Q: What surface of the target does this binder cover?

A: The modelled site is a patch of helix, strand and loop on thymidylate kinase (dtmk-1) from Caenorhabditis elegans. All structures and binding outcomes here are computed, not measured.

Q: The target sequence is: MATDQKRGLLIVFEGLDRSGKSTQAKRLVESINKKSTESGDASSSPSAVLQAFPDRSSSIGKLIDQYLRKEIDMDEHALHLLFSADRFSKNQMIRDNIAKGIDVICDRYCYSGVAYSLAKGLPEQWVRSSDVGLPKPDAVLFFDVSPEVAAQRGGFGEERLETATIQQKVAAVMPTLRDDAYWKTVNADGDLDSVEKNVFRIYENLDREKPFESLEKI

The starting antibody Fv is: VH: QITLKESGPTLVKPTQTLTLTCTVSGFSLSSYGVHWIRQPPGKALEWLGVIYSGGSTDYNAAFMSRLTITKDNSKNQVVLTMNNMDPVDTATYYCARKGYYGWGSYFDYWGQGTLVTVSS VL: DIQMTQSPSSLSASVGDRVTITCKASQDISDYVAWYQQKPGKAPKLLIYDASNLETGVPDRFSGSGYGTDFTFTISSLQPEDIATYFCQQYDNYPYTFGQGTKLEIK

A model of the two together, with the target as the first chain:
Amino acid sequence: MATDQKRGLLIVFEGLDRSGKSTQAKRLVESINKKSTESGDASSSPSAVLQAFPDRSSSIGKLIDQYLRKEIDMDEHALHLLFSADRFSKNQMIRDNIAKGIDVICDRYCYSGVAYSLAKGLPEQWVRSSDVGLPKPDAVLFFDVSPEVAAQRGGFGEERLETATIQQKVAAVMPTLRDDAYWKTVNADGDLDSVEKNVFRIYENLDREKPFESLEKI
Amino acid sequence: QITLKESGPTLVKPTQTLTLTCTVSGFSLSSYGVHWIRQPPGKALEWLGVIYSGGSTDYNAAFMSRLTITKDNSKNQVVLTMNNMDPVDTATYYCARKGYYGWGSYFDYWGQGTLVTVSS
Amino acid sequence: DIQMTQSPSSLSASVGDRVTITCKASQDISDYVAWYQQKPGKAPKLLIYDASNLETGVPDRFSGSGYGTDFTFTISSLQPEDIATYFCQQYDNYPYTFGQGTKLEIK
């Protein structure tokens, strides 16, 4: 019986634009890796890695990036499937890191894909089916920010999915995807340091003893 | 106007099964999980378990062999079933909703509670 | 299981007095502590969450503080309607556990 091997955790950060989630994802990865080094572990491998979706540096991600920057148009079904394909293109990397005990922190995941496609009026069953087979996260940290605080942060709707109209529709859909068994809501109105502290507390409290390789539907 | 209300029998004989229903209003069971907590007379509250918005459950290990929590989102009902009742299970039973923010489950709304007495 | 040791078990005070109640956790629970008021025959009412955050609609004479293992609940100026039992709850890890309670009486 292999009782001493602990896998890494799959931790997903979700939230609207200007929620601070991307900054917090980077800070969490940095904090995990810094504490690992300070404990005197002589490993050359990181204890956590960051994976953003879409991955704009990949072949699939470059197409998505062109769409987001308004350089090309695309059918909404094709776009949805490209976002899903982008996630599946990283499936093996995610599983390999987790098997090695490396945490994977995702900046967006299938919940973003579902929320945006539903907000555009695509059929729900079809939208939810494309990500079946991805690993289920151990936790989703959902960054909830007030409209007042979000309005004061950077970003001025330069990309295609950044309009007030789309963000309002996504804000209405995203809570319907929540499952409080593994979704934790983060109050993102606080300053960066206070939010970071709360995020790290959630991370520290995650259960590392349960196996994780399940096929889940949203 | 968020409310939770417990209903069910107030007297149960030893070895019988208790079934309590929590009826909720003002929020969706598809968005919030519901917890069951009990309070024996003169004693501290005891957390029994939860059914999450997605339908999965977690139970206090001390009770998990005889405890089942189920729900019907369309009826706004959560059901507690507890087998093999004993006089030590005499308590007021509450259902409660967890607060929206943060890590854990502090409980921002509680039902009024229902006293269940287990005796011959 | 995480034990929550609450003191005192009962307390008698006059209107206007400052009242202090403590909870001690058997291990570090960060600030994952809530405080509740429970009047006889009634359900608990949430007053404070995350050790120090006042719940909406709760009077500001109630406050909380602490981090790690030692937590304090304070009523700055006791009012007649504050007669109740007060207790803490940890929510750092399952099973969630509660303090035994402090029965507050007014002289």

How are the chains told apart?

A: HC and LC mark the binder's heavy and light chains, and residues without a chain label are the target's. Numbering is sequential along each chain. The parent sequence is the best design so far.

Q: The first trial takes HC tyrosine 106 to proline, LC serine 30 to tyrosine and LC tyrosine 96 to leucine. The start has no reliable placement, so its contacts are unknown. Is predicted binding better?

A: No, it is equally poor. The binder still finds no convincing position, and the parent sequence stays.

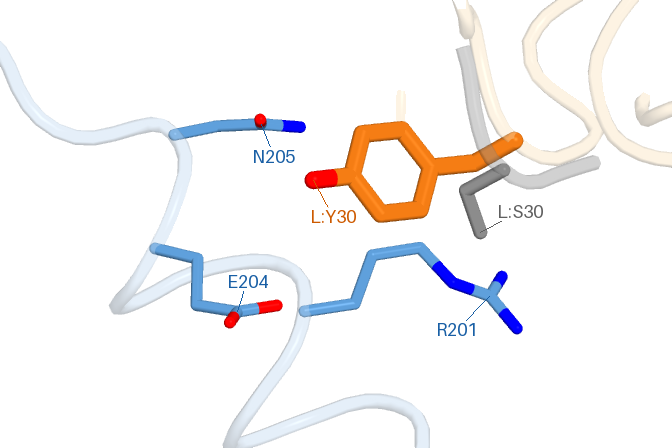
LC serine 30 to tyrosine is shown with the old side chain gray, the new one orange, and target Arg201, Glu204 and Asn205 blue. The close-ups each come from a single predicted structure, whose polar contacts are dashed; the text goes by what most predictions agree on, which may be fewer bonds.

Q: From that same start, would LC serine 30 to tryptophan with LC tyrosine 96 to leucine tighten or loosen the grip?

A: Tighten it, by prediction, and this becomes the parent sequence. LC Trp30 in CDR-L1 rests against Glu204, while LC Leu96 makes no lasting contact. The broad ring may help seat the binder on that helix, though neither replacement is tested alone.

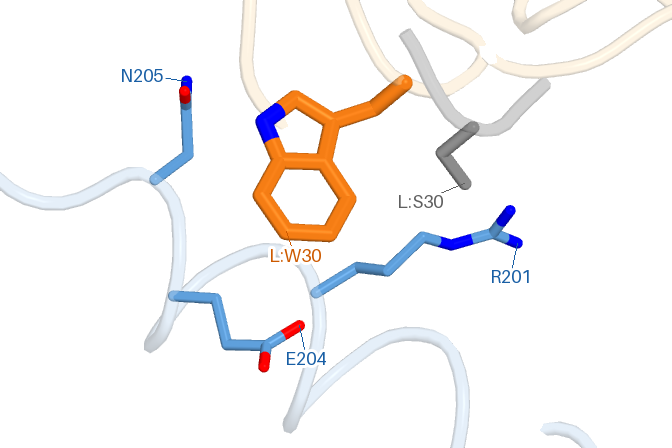
LC serine 30 to tryptophan is shown with target Arg201, Glu204 and Asn205.

Q: Next come LC tryptophan 30 to tyrosine, at that Glu204 contact, and LC aspartate 50 to tyrosine, at a CDR-L2 position with no stable partner. Is that a gain or a loss?

A: Probably a loss in predicted binding, so both are dropped. LC Tyr30 only grazes Glu204, LC Tyr50 finds no partner, and HC Trp103 loses its packing against Leu206. Thinner packing may be the reason.

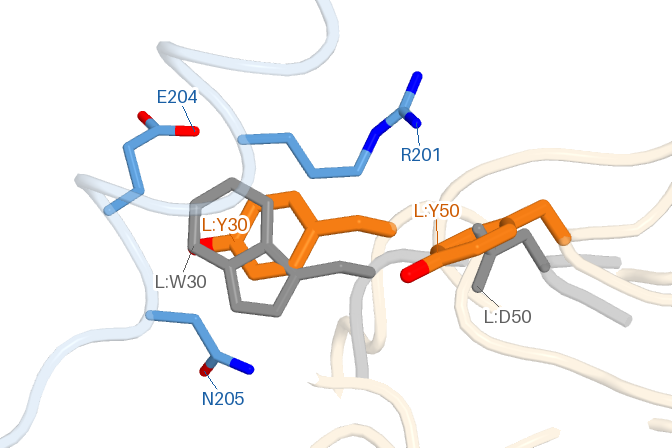
LC tryptophan 30 to tyrosine and LC aspartate 50 to tyrosine appear with target Arg201, Glu204 and Asn205.

Q: Would LC tryptophan 30 to tyrosine hurt if paired instead with HC serine 28 to threonine, a CDR-H1 position with no regular contact?

A: No, it is predicted to help, and both are carried forward. LC Tyr30 brushes Asn205, and HC Thr28 remains unengaged. These contacts do not explain the improvement.

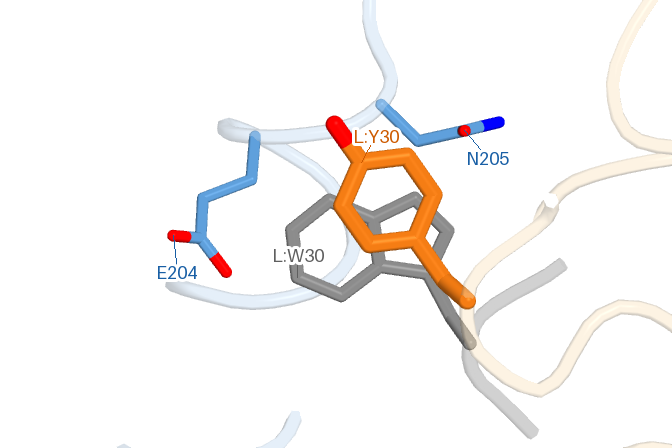
LC tryptophan 30 to tyrosine is shown with target Glu204 and Asn205.

Q: HC Trp103 in CDR-H3 lies against Lys184, Ile202, Asn205 and Leu206. Summarise the consequence of HC tryptophan 103 to leucine.

A: Predicted binding is essentially unaltered, and tryptophan stays. Leucine keeps the Ile202 contact and hydrogen bonds through its backbone to Lys184. Elsewhere, HC Tyr32 settles against Arg178, HC Lys98 against Asp180 and HC Tyr100 against Asp144, which may make up for the missing ring.

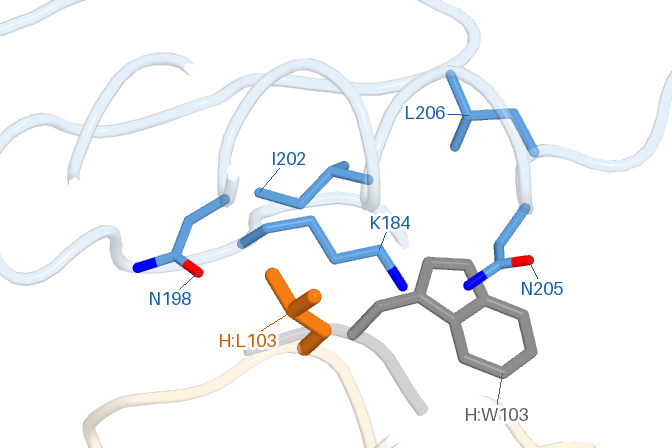
HC tryptophan 103 to leucine is shown with target Lys184, Asn198, Ile202, Asn205 and Leu206.

Q: Do HC threonine 28 to serine and HC serine 105 to alanine cost anything? Neither old residue consistently touches the target.

A: No cost; computed binding holds, and the parent sequence stays. HC Tyr100 gains packing against Asp144, but neither new side chain engages the target, which plausibly explains the indifference.

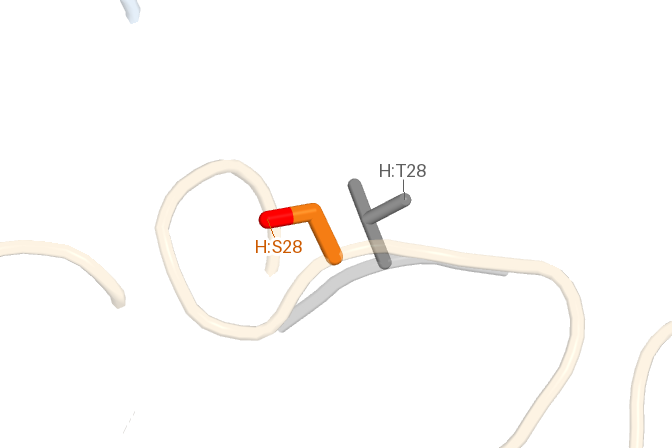
HC threonine 28 to serine is shown, with no target residue near enough to draw.

Q: HC Ser31 hydrogen bonds through its backbone to Arg178. Is binding better with HC serine 31 to threonine, plus HC threonine 28 to serine at that unengaged position?

A: No, it is predicted to be about the same, and neither is kept. HC Thr31 makes the same bond and HC Ser28 adds no contact. A backbone bond can presumably tolerate an extra methyl group on the side chain.

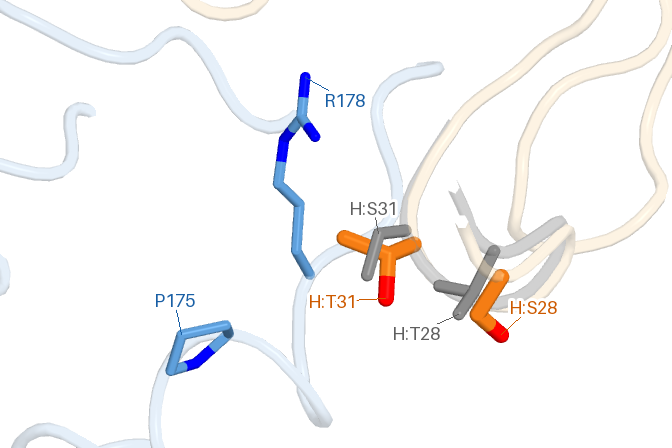
HC serine 31 to threonine and HC threonine 28 to serine appear with target Pro175 and Arg178.

Q: Would LC asparagine 53 to arginine, again with HC threonine 28 to serine, tighten or loosen the grip? Both old residues lack a stable target partner.

A: Probably loosen it, as modelled, so the parent sequence stands. LC Arg53 skims Asn198, while HC Tyr100 gains packing against Asp144 and a backbone hydrogen bond to Thr185. Nothing in these contacts accounts for a decline.

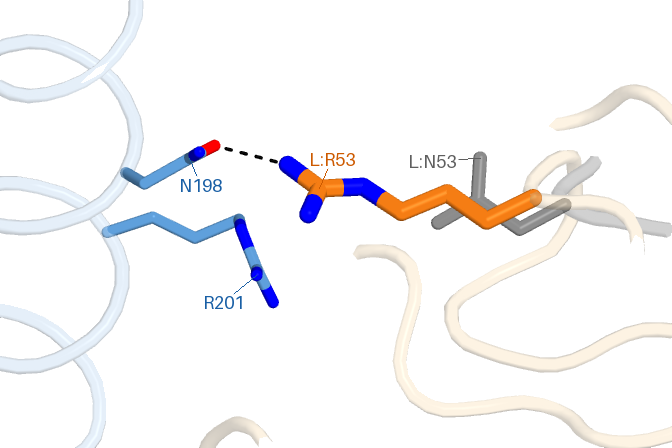
LC asparagine 53 to arginine is shown with target Asn198 and Arg201.

Q: Take HC histidine 35 to asparagine and LC tyrosine 91 to histidine, in CDR-H1 and CDR-L3. Neither old residue holds on to the target. Gain or loss?

A: A large predicted gain, and both join the parent sequence. Neither new residue makes a lasting contact, but HC Lys98 now meets Asp180 and the HC Tyr100 backbone bonds to Thr185. The smaller side chains may let CDR-H3 sit better. However, those contacts also appear separately in trials without a gain, so they are at best a partial explanation.

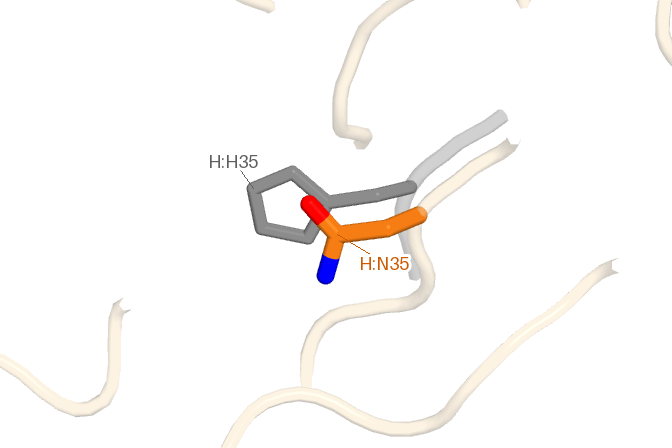
HC histidine 35 to asparagine is shown, with no target residue near enough to draw.

Q: In CDR-H2, HC Ser53 hydrogen bonds to Arg178 and Asp180, and the HC Gly54 backbone to Asp179. LC Asp92 hydrogen bonds to Asn205 and forms a salt bridge with Arg208. Would HC serine 53 to asparagine, HC glycine 54 to histidine and LC aspartate 92 to tryptophan hurt?

A: Yes, they are predicted to hurt badly, and all are dropped. HC Asn53 keeps the bonds involving backbone and presses against Asp179 and Asp180, but loses the side-chain-to-side-chain bond with Asp180. HC His54 and LC Trp92 merely lean on Asp179 and Asn205 respectively, and HC Lys98 leaves Asp180. Trading polar bonds for bulk likely does the damage, though no single replacement can be blamed.

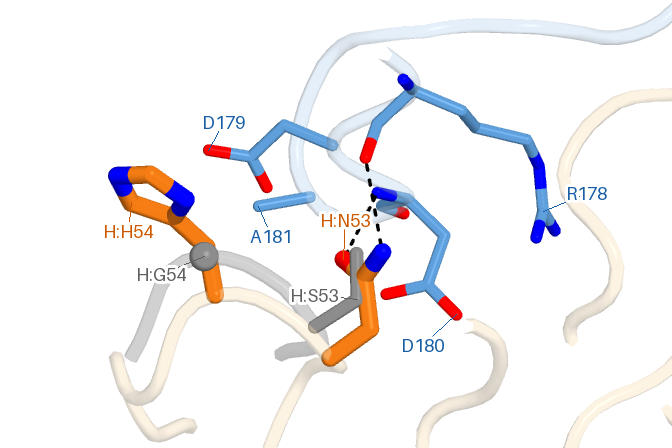
HC serine 53 to asparagine and HC glycine 54 to histidine appear with target Arg178, Asp179, Asp180 and Ala181.

Q: HC Ser30 grazes Arg178, HC Tyr32 grazes Arg178 and Asp180, and HC Tyr52 covers Asp180 and Ala181. Summarise the effect of HC serine 30 to glutamine, HC tyrosine 32 to serine and HC tyrosine 52 to phenylalanine.

A: Reduced binding is predicted, so none is kept. Their contacts persist, and HC Gln30 also brushes Pro175. HC Lys98 and HC Tyr100 gain hydrogen bonds to Asp180 and Arg178 respectively, and LC Tyr32 meets Asn205, but HC Trp103 leaves Leu206. This mixed picture offers no clear cause.

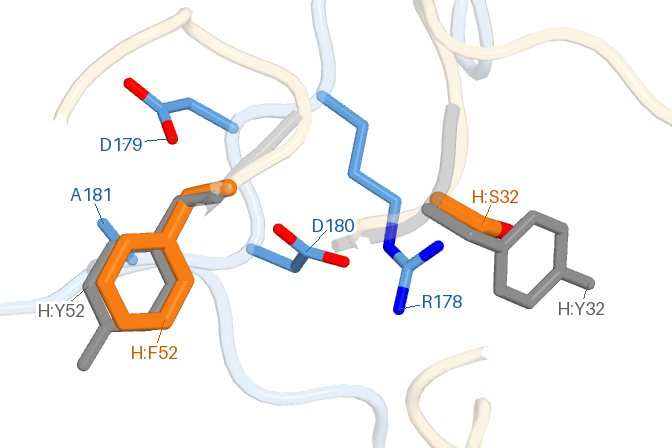
HC tyrosine 52 to phenylalanine and HC tyrosine 32 to serine appear with target Arg178, Asp179, Asp180 and Ala181.

Q: Is there a cost to HC threonine 28 to serine, HC serine 105 to aspartate, LC asparagine 53 to tyrosine and LC leucine 96 to tryptophan? None of the old residues has a persistent contact.

A: No, computed binding gains slightly, and all are carried forward. Only LC Tyr53 reaches the target, lightly, at Asn198. HC Tyr101 packs against Asp144 and takes over hydrogen bonding to it from HC Tyr100, while LC Asp50 loses a salt bridge with Arg201. The benefit may be indirect.

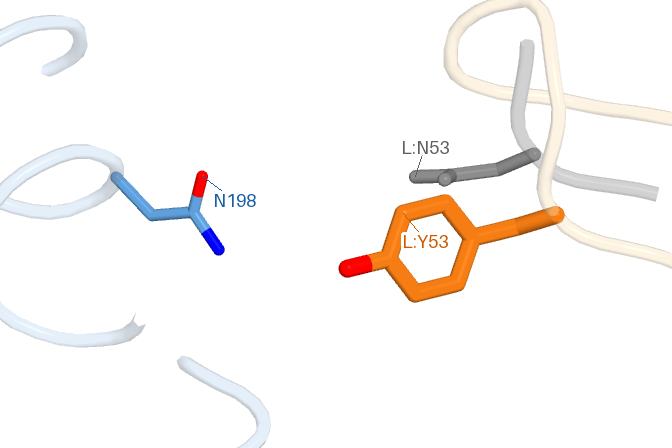
LC asparagine 53 to tyrosine is shown with target Asn198.

Q: Now come HC aspartate 58 to arginine, LC tyrosine 53 to asparagine, LC aspartate 92 to asparagine, LC asparagine 93 to lysine and LC tyrosine 94 to phenylalanine. Beforehand, LC Tyr53 brushes Asn198, LC Asp92 hydrogen bonds to Asn205, and the rest are unengaged. Is binding better?

A: Yes, slightly better by prediction, making this the parent sequence. LC Asn92 keeps the Asn205 bond, suggesting that it needs no negative charge. The others make no stable contact, so the source of the gain is unclear.

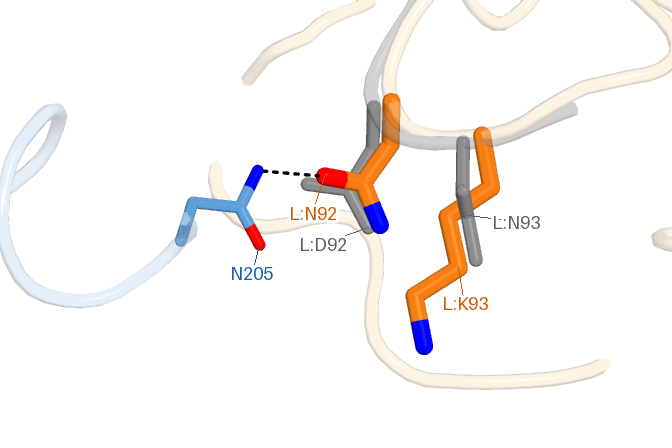
LC aspartate 92 to asparagine and LC asparagine 93 to lysine appear with target Asn205.

Q: HC Tyr52 covers Asp180 and Ala181, and LC Asp31 forms a salt bridge with Arg201. Would HC tyrosine 52 to histidine with LC aspartate 31 to glutamate tighten or loosen the grip?

A: Neither is expected, and the parent sequence stays. Both positions keep their contacts, likely because ring replaces ring and acid replaces acid. LC Tyr67 gains a hydrogen bond to Arg201 and HC Lys98 to the Asp180 backbone, perhaps offset by HC Lys98 nearing the similarly charged Lys184.

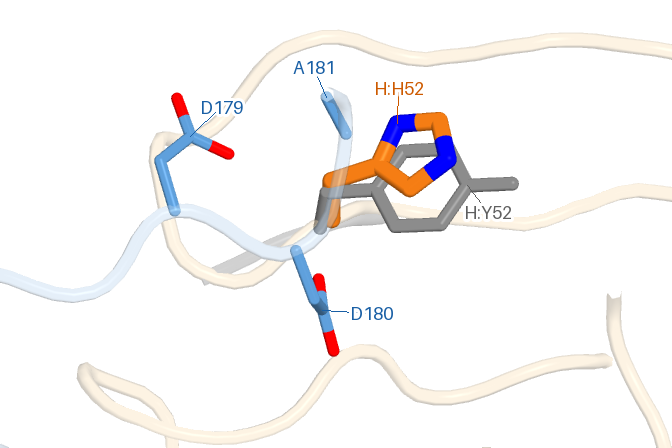
HC tyrosine 52 to histidine is shown with target Asp179, Asp180 and Ala181.

Q: LC Tyr32 rests against Arg201. Is LC tyrosine 32 to aspartate a gain or a loss?

A: A wash in the predictions, so it is not kept. LC Asp32 hydrogen bonds to Asn205 instead. HC Tyr100 gains bonding and packing with Asp144, LC Tyr30 meets Glu204, and HC Trp103 leaves Ile202. These shifts seem to cancel.

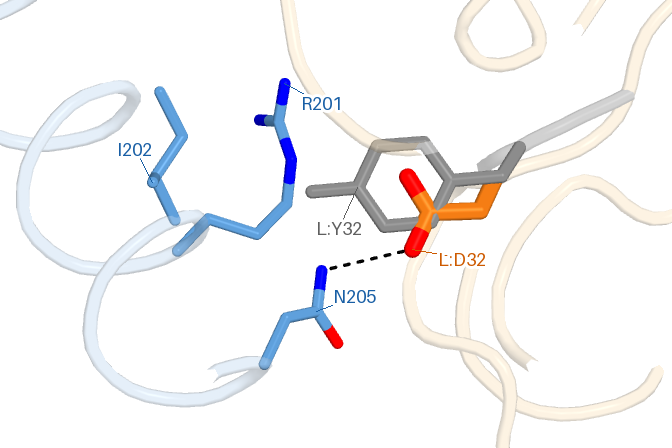
LC tyrosine 32 to aspartate is shown with target Arg201, Ile202 and Asn205.

Q: Which design is best overall?

A: The one from the trial that introduces HC Arg58 and LC Asn92. It has a confidently modelled interface and far better predicted binding than the start. It carries HC Asn35, Arg58 and Asp105, and LC Tyr30, His91, Asn92, Lys93, Phe94 and Trp96.

Its sequence is: VH: QITLKESGPTLVKPTQTLTLTCTVSGFSLSSYGVNWIRQPPGKALEWLGVIYSGGSTRYNAAFMSRLTITKDNSKNQVVLTMNNMDPVDTATYYCARKGYYGWGDYFDYWGQGTLVTVSS VL: DIQMTQSPSSLSASVGDRVTITCKASQDIYDYVAWYQQKPGKAPKLLIYDASNLETGVPDRFSGSGYGTDFTFTISSLQPEDIATYFCQQHNKFPWTFGQGTKLEIK

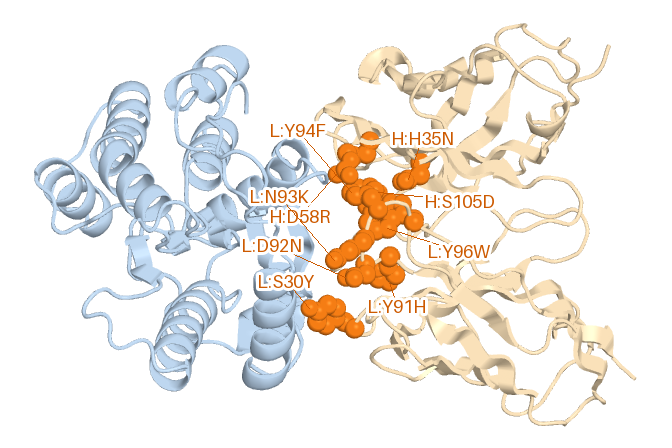
The whole final complex is shown with the target pale blue, the binder pale orange, and side chains that differ from the start as orange spheres.

Q: What does this target want from a binder?

A: At the Arg178 to Ala181 loop, the predictions favor small residues that hydrogen bond, often through backbone: HC Ser31, Gly33, Ser53 and Gly54. Beside them, a ring at HC 52 covers Asp180 and Ala181, and HC Lys98 meets Asp180.

Along the strand around Thr185, HC Tyr100 and Tyr101 supply aromatic packing, the latter also bonding to Asp144, and HC Gly102 pairs backbone to backbone. A hydrophobic residue at HC 103 reaches Ile202, with leucine doing about as well as tryptophan.

On the helix, the favored arrangement is an acid at LC 31 for Arg201, flanked by LC Tyr30 and a replaceable LC Tyr32, with a polar side chain at LC 92 for Asn205.

The largest predicted step comes from HC Asn35 and LC His91 together, so supporting positions deserve attention too. The predictions disfavor changing HC 30, 32 and 52 together as tried here and, most strongly, adding bulk at HC 53, HC 54 and LC 92 together at the expense of their polar bonds.